# Reading the interface of a minibinder, mutation by mutation

The target was a glycoside hydrolase family 19 catalytic domain-containing protein.

Target sequence: MPTLYIPRVDEFVASFNQWAIPFGIDNDKRIAHYLAQVFHESGALRYVEEIASGAAYDTGAKAVALGNTPEKDGDGQRYKGRGYIQLTGLNNYKSFNASDLCTEDVLTHPEKVAKFPLNQVASMWFWESRKLNELADRDDGGMIGEDICRKITKIINGGQNGIANRLYLYRRFKKEFGL

Starting minibinder: MKLTEKEERRRIRRQLFRFLIIFRVFLFGDDDDDEWDELIKEFRRRDAQGDDDDDEELFLRAFSLLFSKLKSSKIFPPPPSFLSLFRRFLRRRR

Co-folded model of the target and the binder:
């Protein structure tokens, strides 16, 4: 389990408290699932921006899946993963930019998605837009919850990368919330 | 939007509870601290039952325990967010 990046805890909790209700992340079951994914994706709040340049997303099938232009033009670098759940790709940035809760122009200034408070807002927007609240609601408090965590992981990650850590975090947060 | 004093107190309690949960998960072992366990249980009980009585005692216990753990983990002085919450809490004691 990665070491908590304590300097970011204050801004994480502040933006979580401000934005969780607007995005419906407002009961302990939804919160436990959200936190498990956020803390895994961010390396316990350390990373809010993809380390690599994003050039791998500029061309090819991955560029097309992300909505980046097929030719190498910097869209992969420009719209690399940012925020706690790593908002990635031109299509996602466009959709977030058009949302009522995005108060900045993130198409022109995508770097703002790695900064407070948009690093949380973008992550909660992605969560809601993929209907992950509704998926979390199917958790009955038993072993089905781990299957729900696996399903959420596939939507966020495209696979099961890091599933052992996500399940560990889910079980820890579930226990601490008294679920 | 302007909150009532009761709603603001509950919002502050939830902020502190989330700090406690995060630090519990990452700074403590799962089963090693009865004082943390009782503290977390009391936060959960108050939130579930809508009980706001003696939040001042609860907050003092929480801040004292967390400062002690931060010091023993070489994360001292406390993060500015704790100091801000503590100062907001002290203003409410007036």
């Amino acid at each position: 389990m990665p070491t908590l990046y304590i300097p970011r805890v204050d801004e994480f909790v502040a933006s979580f408290n401000q934005w969780a209700i607007p995005f419906g992340i407002d009961n302990d079951k939804r919160i436990a699932h959200y936190l498990a994914q956020v803390f895994h994706e961010s390396g316990a709040l350390r990373y809010v921006e993809e380390i690599a340049s994003g050039a791998a997303y500029d061309t090819g099938a991955k560029a097309v899946a992300l909505g980046n232009t097929p030719e190498k033009d910097g869209d992969g670098q420009r719209y690399k993963g940012r925020g706690y759940i790593q908002l990635t790709g031109l299509n996602n940035y466009k959709s977030f930019n058009a949302s009522d809760l995005c108060t900045e122009d993130v198409l022109t200034h995508p770097e703002k998605v790695a900064k407070f408070p948009l690093n949380q807002v973008a992550s909660m927007w992605f969560w809601e837009s993929r209907k992950l609240n509704e998926l979390a609601d199917r958790d009955d408090g038993g072993m089905i919850g781990e299957d729900i965590c696996r399903k959420i992981t596939k939507i966020i990650n495209g696979g099961q990368n890091g599933i052992a850590n996500r399940l560990y975090l889910y079980r820890r947060f579930k226990k601490e919330f008294g679920l | 939007m302007k909150l009532t004093e009761k709603e603001e107190r509950r919002r502050i309690r939830r902020q502190l509870f989330r700090f406690l949960i995060i630090f519990r998960v990452f700074l403590f072992g799962d089963d090693d601290d009865d004082e943390w366990d009782e503290l977390i249980k009391e936060f959960r009980r108050r939130d579930a039952q809508g009980d706001d009585d003696d939040d001042e005692e609860l907050f003092l216990r929480a801040f004292s325990l967390l400062f002690s753990k931060l010091k023993s983990s070489k994360i001292f002085p406390p993060p500015p967010s704790f100091l801000s919450l503590f100062r907001r809490f002290l203003r409410r004691r007036r």

All structures here were computed, and the effect of each mutation was inferred from a model's assessment of the predicted interface, with nothing measured in the lab.

## The first helix and the loop that follows it

The first candidate changed binder Phe26 to Ala. The phenylalanine, near the end of the first helix, nestled among the target's Met1, Leu4, Phe39, Ala44 and Leu169. Predicted binding was sharply affected in one respect, since the model could no longer place the binder reliably, and overall it was reduced. A methyl group cannot fill the space of an aromatic ring, so the mutation probably emptied a hydrophobic pocket that helped anchor the helix. The starting design remained the parent, the best design so far and the basis for the next mutation.

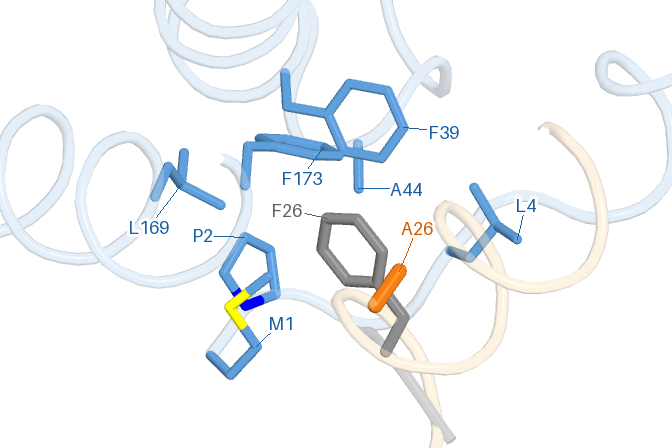
Binder Phe26 to Ala, with the old side chain in gray, the new one in orange, and target residues including Met1, Leu4, Phe39, Ala44 and Leu169 in blue. Here and below, any dashes link polar atoms that lie close in one sampled model; the discussion ignores those that don't recur across predictions.

In the loop after that helix, binder Asp31 formed a salt bridge with the target's Lys175. Mutating Asp31 to Ile left predicted binding essentially unchanged, and the parent stayed. The isoleucine found no lasting partner, while binder Gly29 gained a backbone hydrogen bond to target Arg172. The salt bridge may have been worth little, as is common for charge pairs exposed to water, or the new bond may have made up for it.

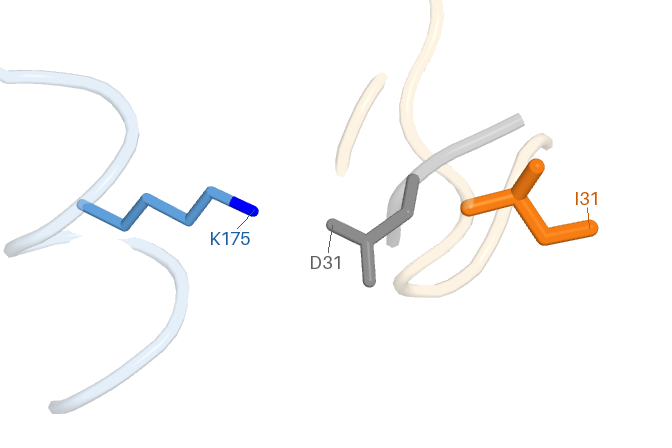
Binder Asp31 to Ile, beside target Lys175.

Next came Arg18 to Tyr, in the binder's first helix. The arginine lay against target Phe16 and hydrogen-bonded to target Asn17. This candidate was expected to be a much stronger binder, and it became the parent. The tyrosine touched the target's Val13, Phe16, Asn17 and Phe177. Elsewhere, binder Gln15 gained contact with target Val13 and a hydrogen bond to the backbone of target Asp10, and binder Arg44 formed a salt bridge with target Asp28. A broad ring likely suited this largely nonpolar patch better than a flexible, charged chain.

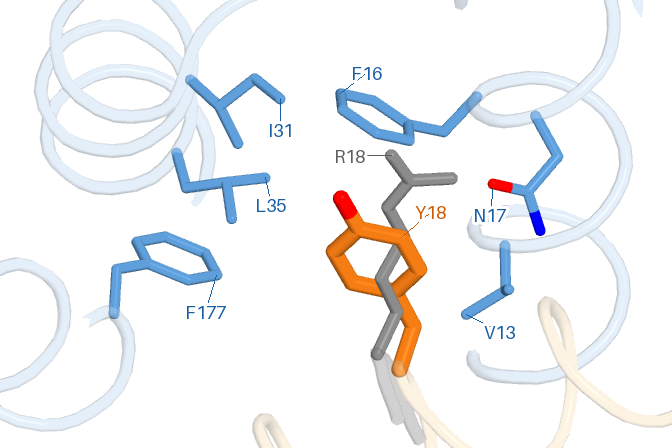
Binder Arg18 to Tyr, among target residues including Val13, Phe16, Asn17 and Phe177.

## Helix faces toward the target's Leu4 and Arg172

Binder Phe23, which rested on the target's Leu4 and Val9, was then changed to Trp. The result was expected to be a weaker binder and was set aside. The tryptophan met target Ile6 instead, and binder Tyr18 lost touch with target Asn17. Perhaps the larger ring did not fit in the same place and nudged the helix.

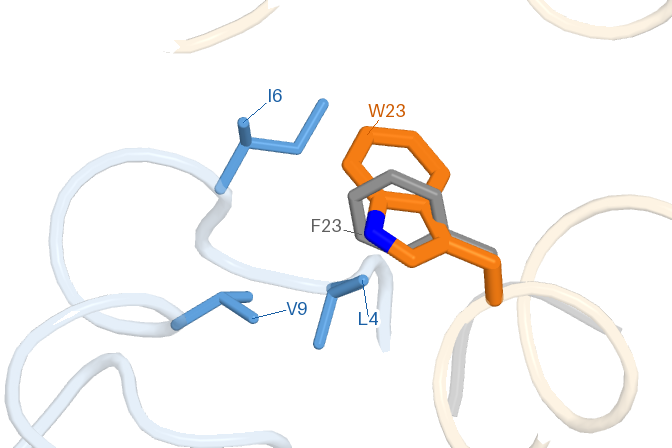
Binder Phe23 to Trp, near target Leu4, Ile6 and Val9.

Back in the binder's loop, the next mutation was Asp30 to Tyr. In the current parent, the aspartate only grazed target Arg172. Predicted binding stayed about level, so the tyrosine was not kept. Its ring did settle against Arg172, a familiar pairing for aromatic side chains, but binder Ile75 lost contact with target Ile6. An added contact at the rim did not necessarily mean a better interface.

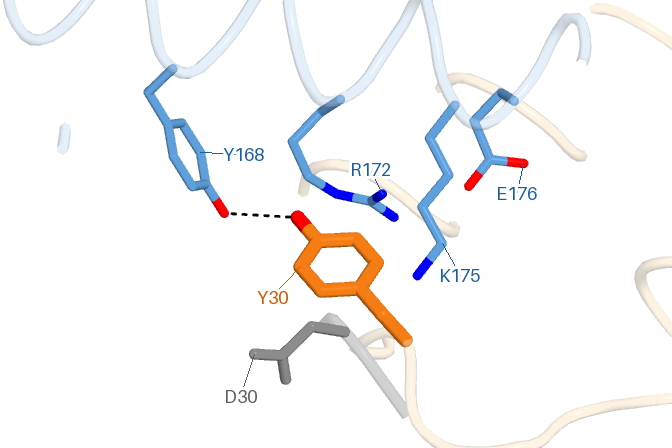
Binder Asp30 to Tyr, with target Tyr168, Arg172, Lys175 and Glu176.

Binder Val25 sat against the target's Arg172 and Phe173 and also made a backbone hydrogen bond to Arg172. With Val25 mutated to Gln, predicted binding was greatly reduced, and the parent was retained. No dependable bound arrangement emerged, so there were no new contacts to read. A plausible explanation is that valine fitted a tight, nonpolar spot where a longer side chain with a polar amide could not be accommodated.

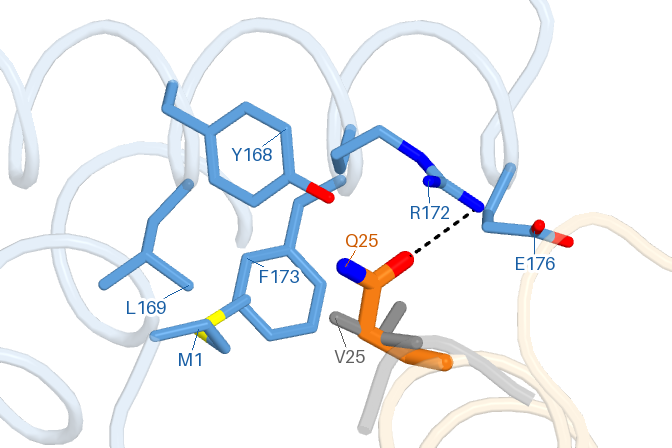
Binder Val25 to Gln, surrounded by target residues including Leu169, Arg172, Phe173 and Glu176.

Another candidate changed binder Phe23 to Arg, again replacing the ring that touched target Leu4 and Val9. Predicted binding was reduced, and the mutation was dropped. The arginine merely brushed target Ile6. Binder Asp30 and Asp32 picked up polar contacts with target Lys175, but binder Leu27 came away from target Leu4 and Ile6, and binder Gln15 lost its hydrogen bond to target Asp10. Like tryptophan, arginine may have been too big here, and it also brought a charge to a greasy surface.

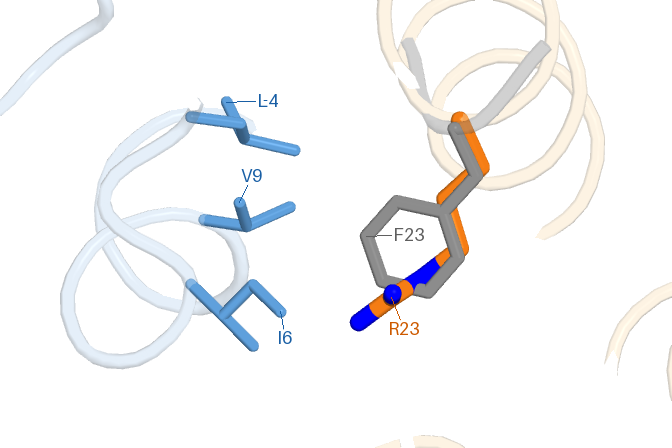
Binder Phe23 to Arg, near target Leu4, Ile6 and Val9.

Binder Val25 to Lys revisited the residue tucked against target Arg172 and Phe173. This candidate was expected to be a far weaker binder and went no further. As with glutamine, the model was unsure where the binder belonged. Repulsion from Arg172 could have contributed, but neutral glutamine had also fared badly, so the simpler inference was that long, polar side chains did not fit this site.

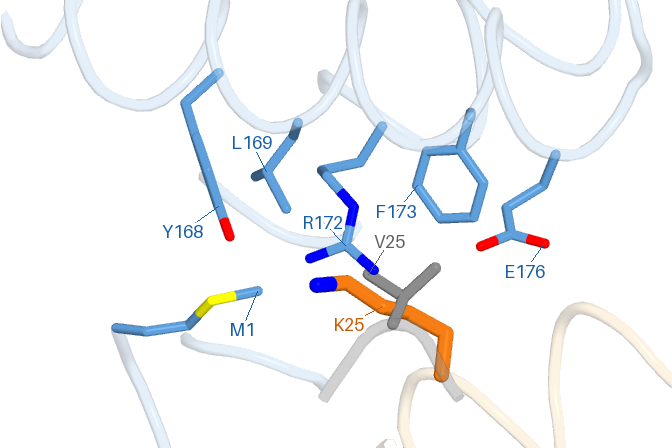
Binder Val25 to Lys, with target Leu169, Arg172, Phe173 and Glu176 among the residues drawn.

## Around the target helix bearing Asp10 and Val13

In the binder's fourth helix, Ser81 touched target Asp10. Changing Ser81 to Lys made no real difference to predicted binding, and the parent stood. The lysine also lay against Asp10 but formed no salt bridge, and binder Leu27 lost contact with target Ile6. Simply bringing opposite charges close was apparently not enough to help.

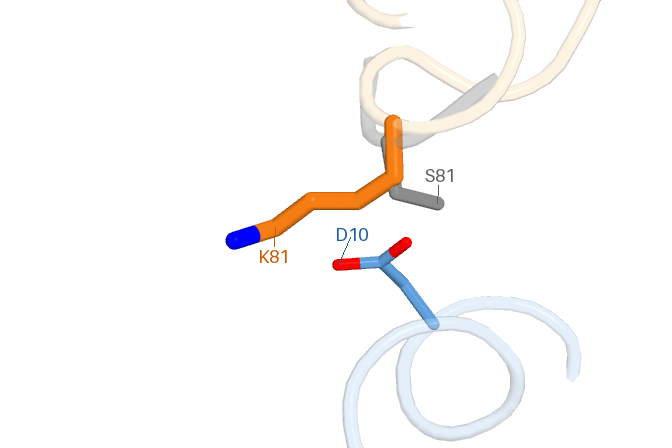
Binder Ser81 to Lys, next to target Asp10.

The following candidate mutated binder Tyr18 to Leu, replacing the ring that spanned target Val13, Phe16, Asn17 and Phe177. Predicted binding was reduced, so the tyrosine stayed. Leucine still reached Val13 and Phe16 but not the other two. Binder Gln15 and Arg44 also changed partners, giving up their bonds to target Asp10 and Asp28, respectively. Together with the original arginine, this suggested that the site favored the breadth of an aromatic ring, with nonpolar character alone falling short.

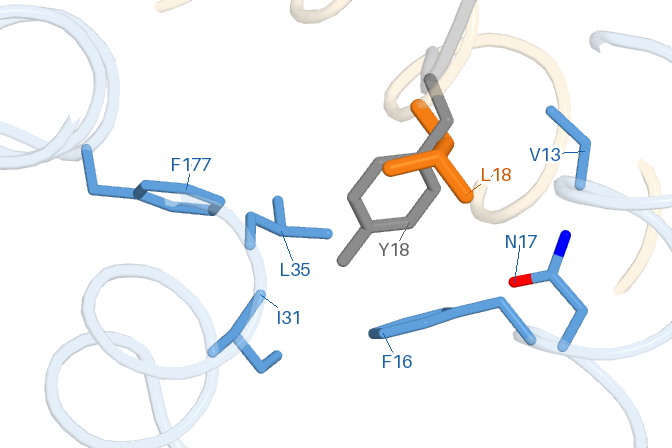
Binder Tyr18 to Leu, among target residues including Val13, Phe16, Asn17 and Phe177.

One helical turn along, binder Ile22 was surrounded by the target's Leu4, Val9, Phe12 and Phe39. Ile22 to Met gave a candidate expected to be a much weaker binder, and it was discarded. Methionine kept Val9 and Phe39 and reached target Val13, but lost Leu4 and Phe12. Binder Gln15, Tyr18 and Phe19 each lost a contact too. Both amino acids are hydrophobic and similar in size, so shape was the likely issue: branched isoleucine seemed to fill the pocket in a way that linear methionine could not.

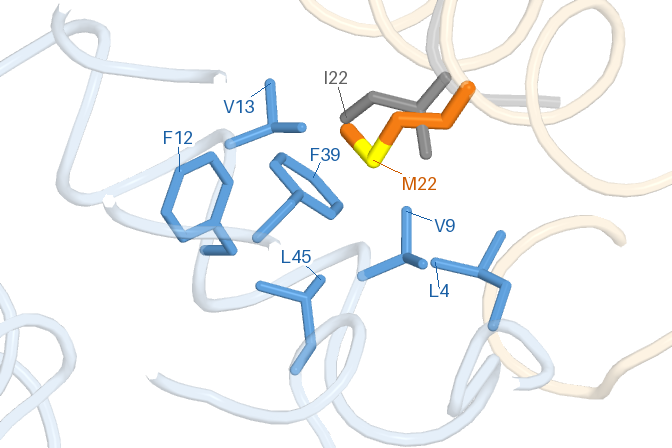
Binder Ile22 to Met, with target Leu4, Val9, Phe12, Val13, Phe39 and Leu45.

Binder Phe19, which leaned on target Val9 and Asp10, was then changed to Lys. Predicted binding was about the same, and the phenylalanine was kept. The lysine left Val9 but stayed against Asp10 and made a salt bridge with it, while a few contacts shifted elsewhere. At this boundary between nonpolar and acidic surface, a long side chain with a charge pair may have been a fair trade for the ring.

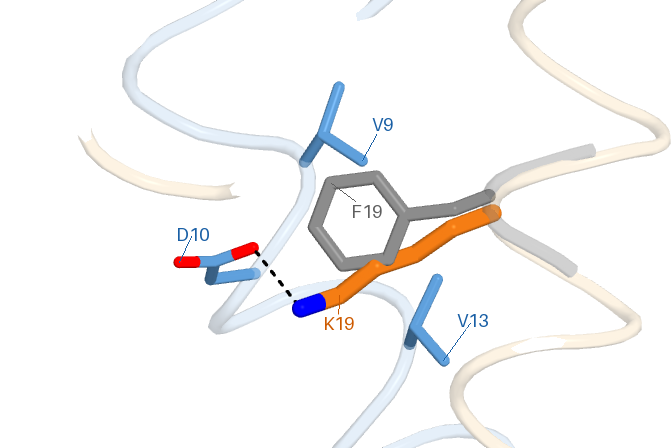
Binder Phe19 to Lys, beside target Val9, Asp10 and Val13.

## Along the first helix from Val9 to the binder's loop

Binder Phe23 to Val returned to the ring lying over target Leu4 and Val9. Predicted binding was improved, and this candidate became the parent, carrying both Tyr18 and Val23. The valine itself had no consistent contact with the target. Instead, binder Arg11 gained a backbone hydrogen bond to target Asn17, binder Gln15 reached target Ala14, and binder Tyr18 reached target Ile31. Some contacts with target Asp10 and the one between Tyr18 and Asn17 were lost. Since tryptophan and arginine had both done worse than phenylalanine, a smaller side chain may have let the helix seat itself more comfortably.

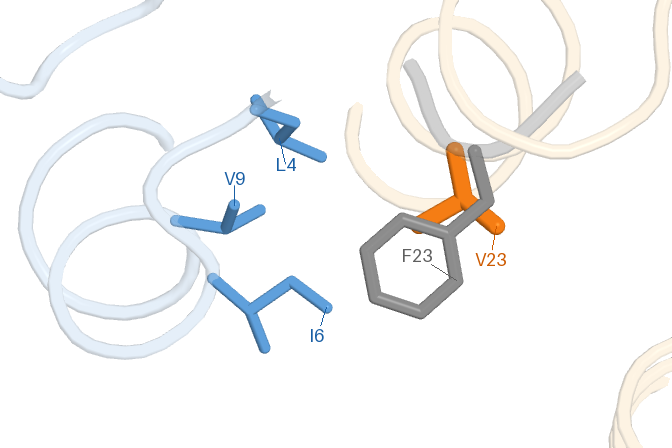
Binder Phe23 to Val, near target Leu4, Ile6 and Val9.

In this parent, binder Phe19 covered target Val9 and Val13. When Phe19 was mutated to Ser, predicted binding was greatly reduced, and the change was not adopted. Serine scarcely reached either valine, and the binder's Arg11, Leu27 and Asp30 lost contacts with the target's Asn17, Leu4 and Lys175, respectively. Lysine had been tolerated here, albeit in the previous parent, so the position probably needed a side chain long enough to reach the target, whether aromatic or not.

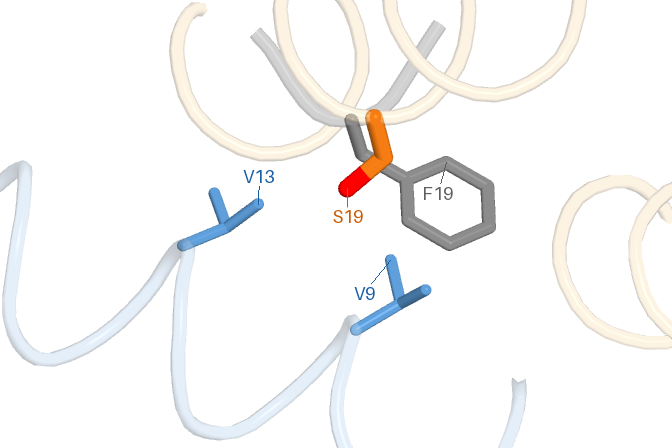
Binder Phe19 to Ser, facing target Val9 and Val13.

Binder Phe28 to Asp altered a loop residue that had no persistent contact with the target. The candidate was expected to be a weaker binder, and the parent was kept. The aspartate came only marginally within reach of target Arg172. Among other shifts, binder Tyr18 left target Ile31 and binder Leu27 left target Leu4, while binder Ile22 gained target Val9. These contacts did not clearly explain the outcome, though the phenylalanine may have supported the binder's own local structure.

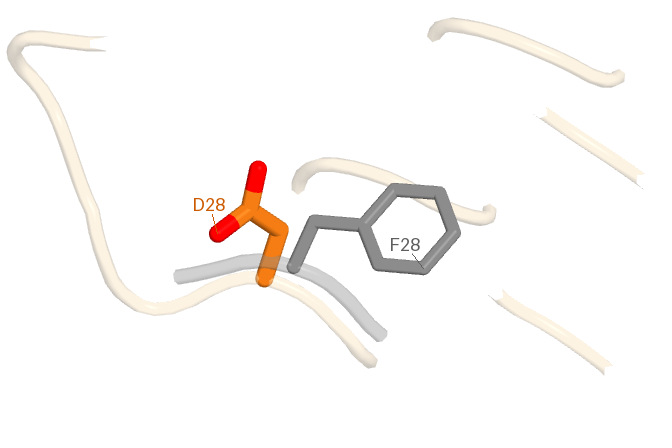
Binder Phe28 to Asp, with no target residue close enough to be drawn.

## The whole interface

The best design overall carried two mutations, Arg18 to Tyr and Phe23 to Val. It was expected to be a much stronger binder than the starting design, and its interface was modelled with confidence.

Final minibinder: MKLTEKEERRRIRRQLFYFLIIVRVFLFGDDDDDEWDELIKEFRRRDAQGDDDDDEELFLRAFSLLFSKLKSSKIFPPPPSFLSLFRRFLRRRR

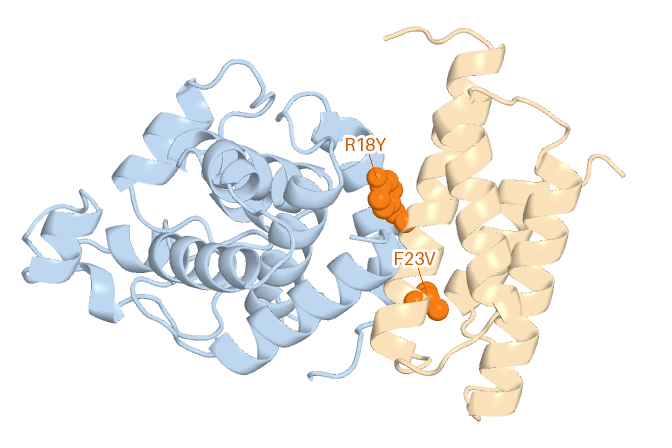
The final complex, with the target in pale blue, the binder in pale orange and the side chains that differ from the start as orange spheres.

For this target, the predictions favored a helix with a closely fitted hydrophobic face. On the binder, that meant a broad aromatic at position 18 against target Phe16, Ile31 and Phe177, and a branched isoleucine at 22 against target Leu4, Phe12 and Phe39. It also meant a compact, nonpolar valine at 25 beside target Arg172 and Phe173, and a large ring at 26 in the pocket lined by target Met1, Leu4, Phe39, Ala44 and Leu169. Position 19 needed reach, from phenylalanine or lysine, while position 23 did best with the small valine.

Salt bridges bordered this core, including binder Arg24 with target Glu176 and binder Asp30 with target Arg172 and Lys175, but the mutations tried at rim positions 30, 31 and 81 hardly moved predicted binding. The predictions argued against shrinking binder positions 19 or 26 to very small residues, using leucine at 18 or methionine at 22, and placing bulky or charged residues at 23 or long polar ones at 25. They also disfavored aspartate at 28, even though the phenylalanine there made no lasting contact with the target.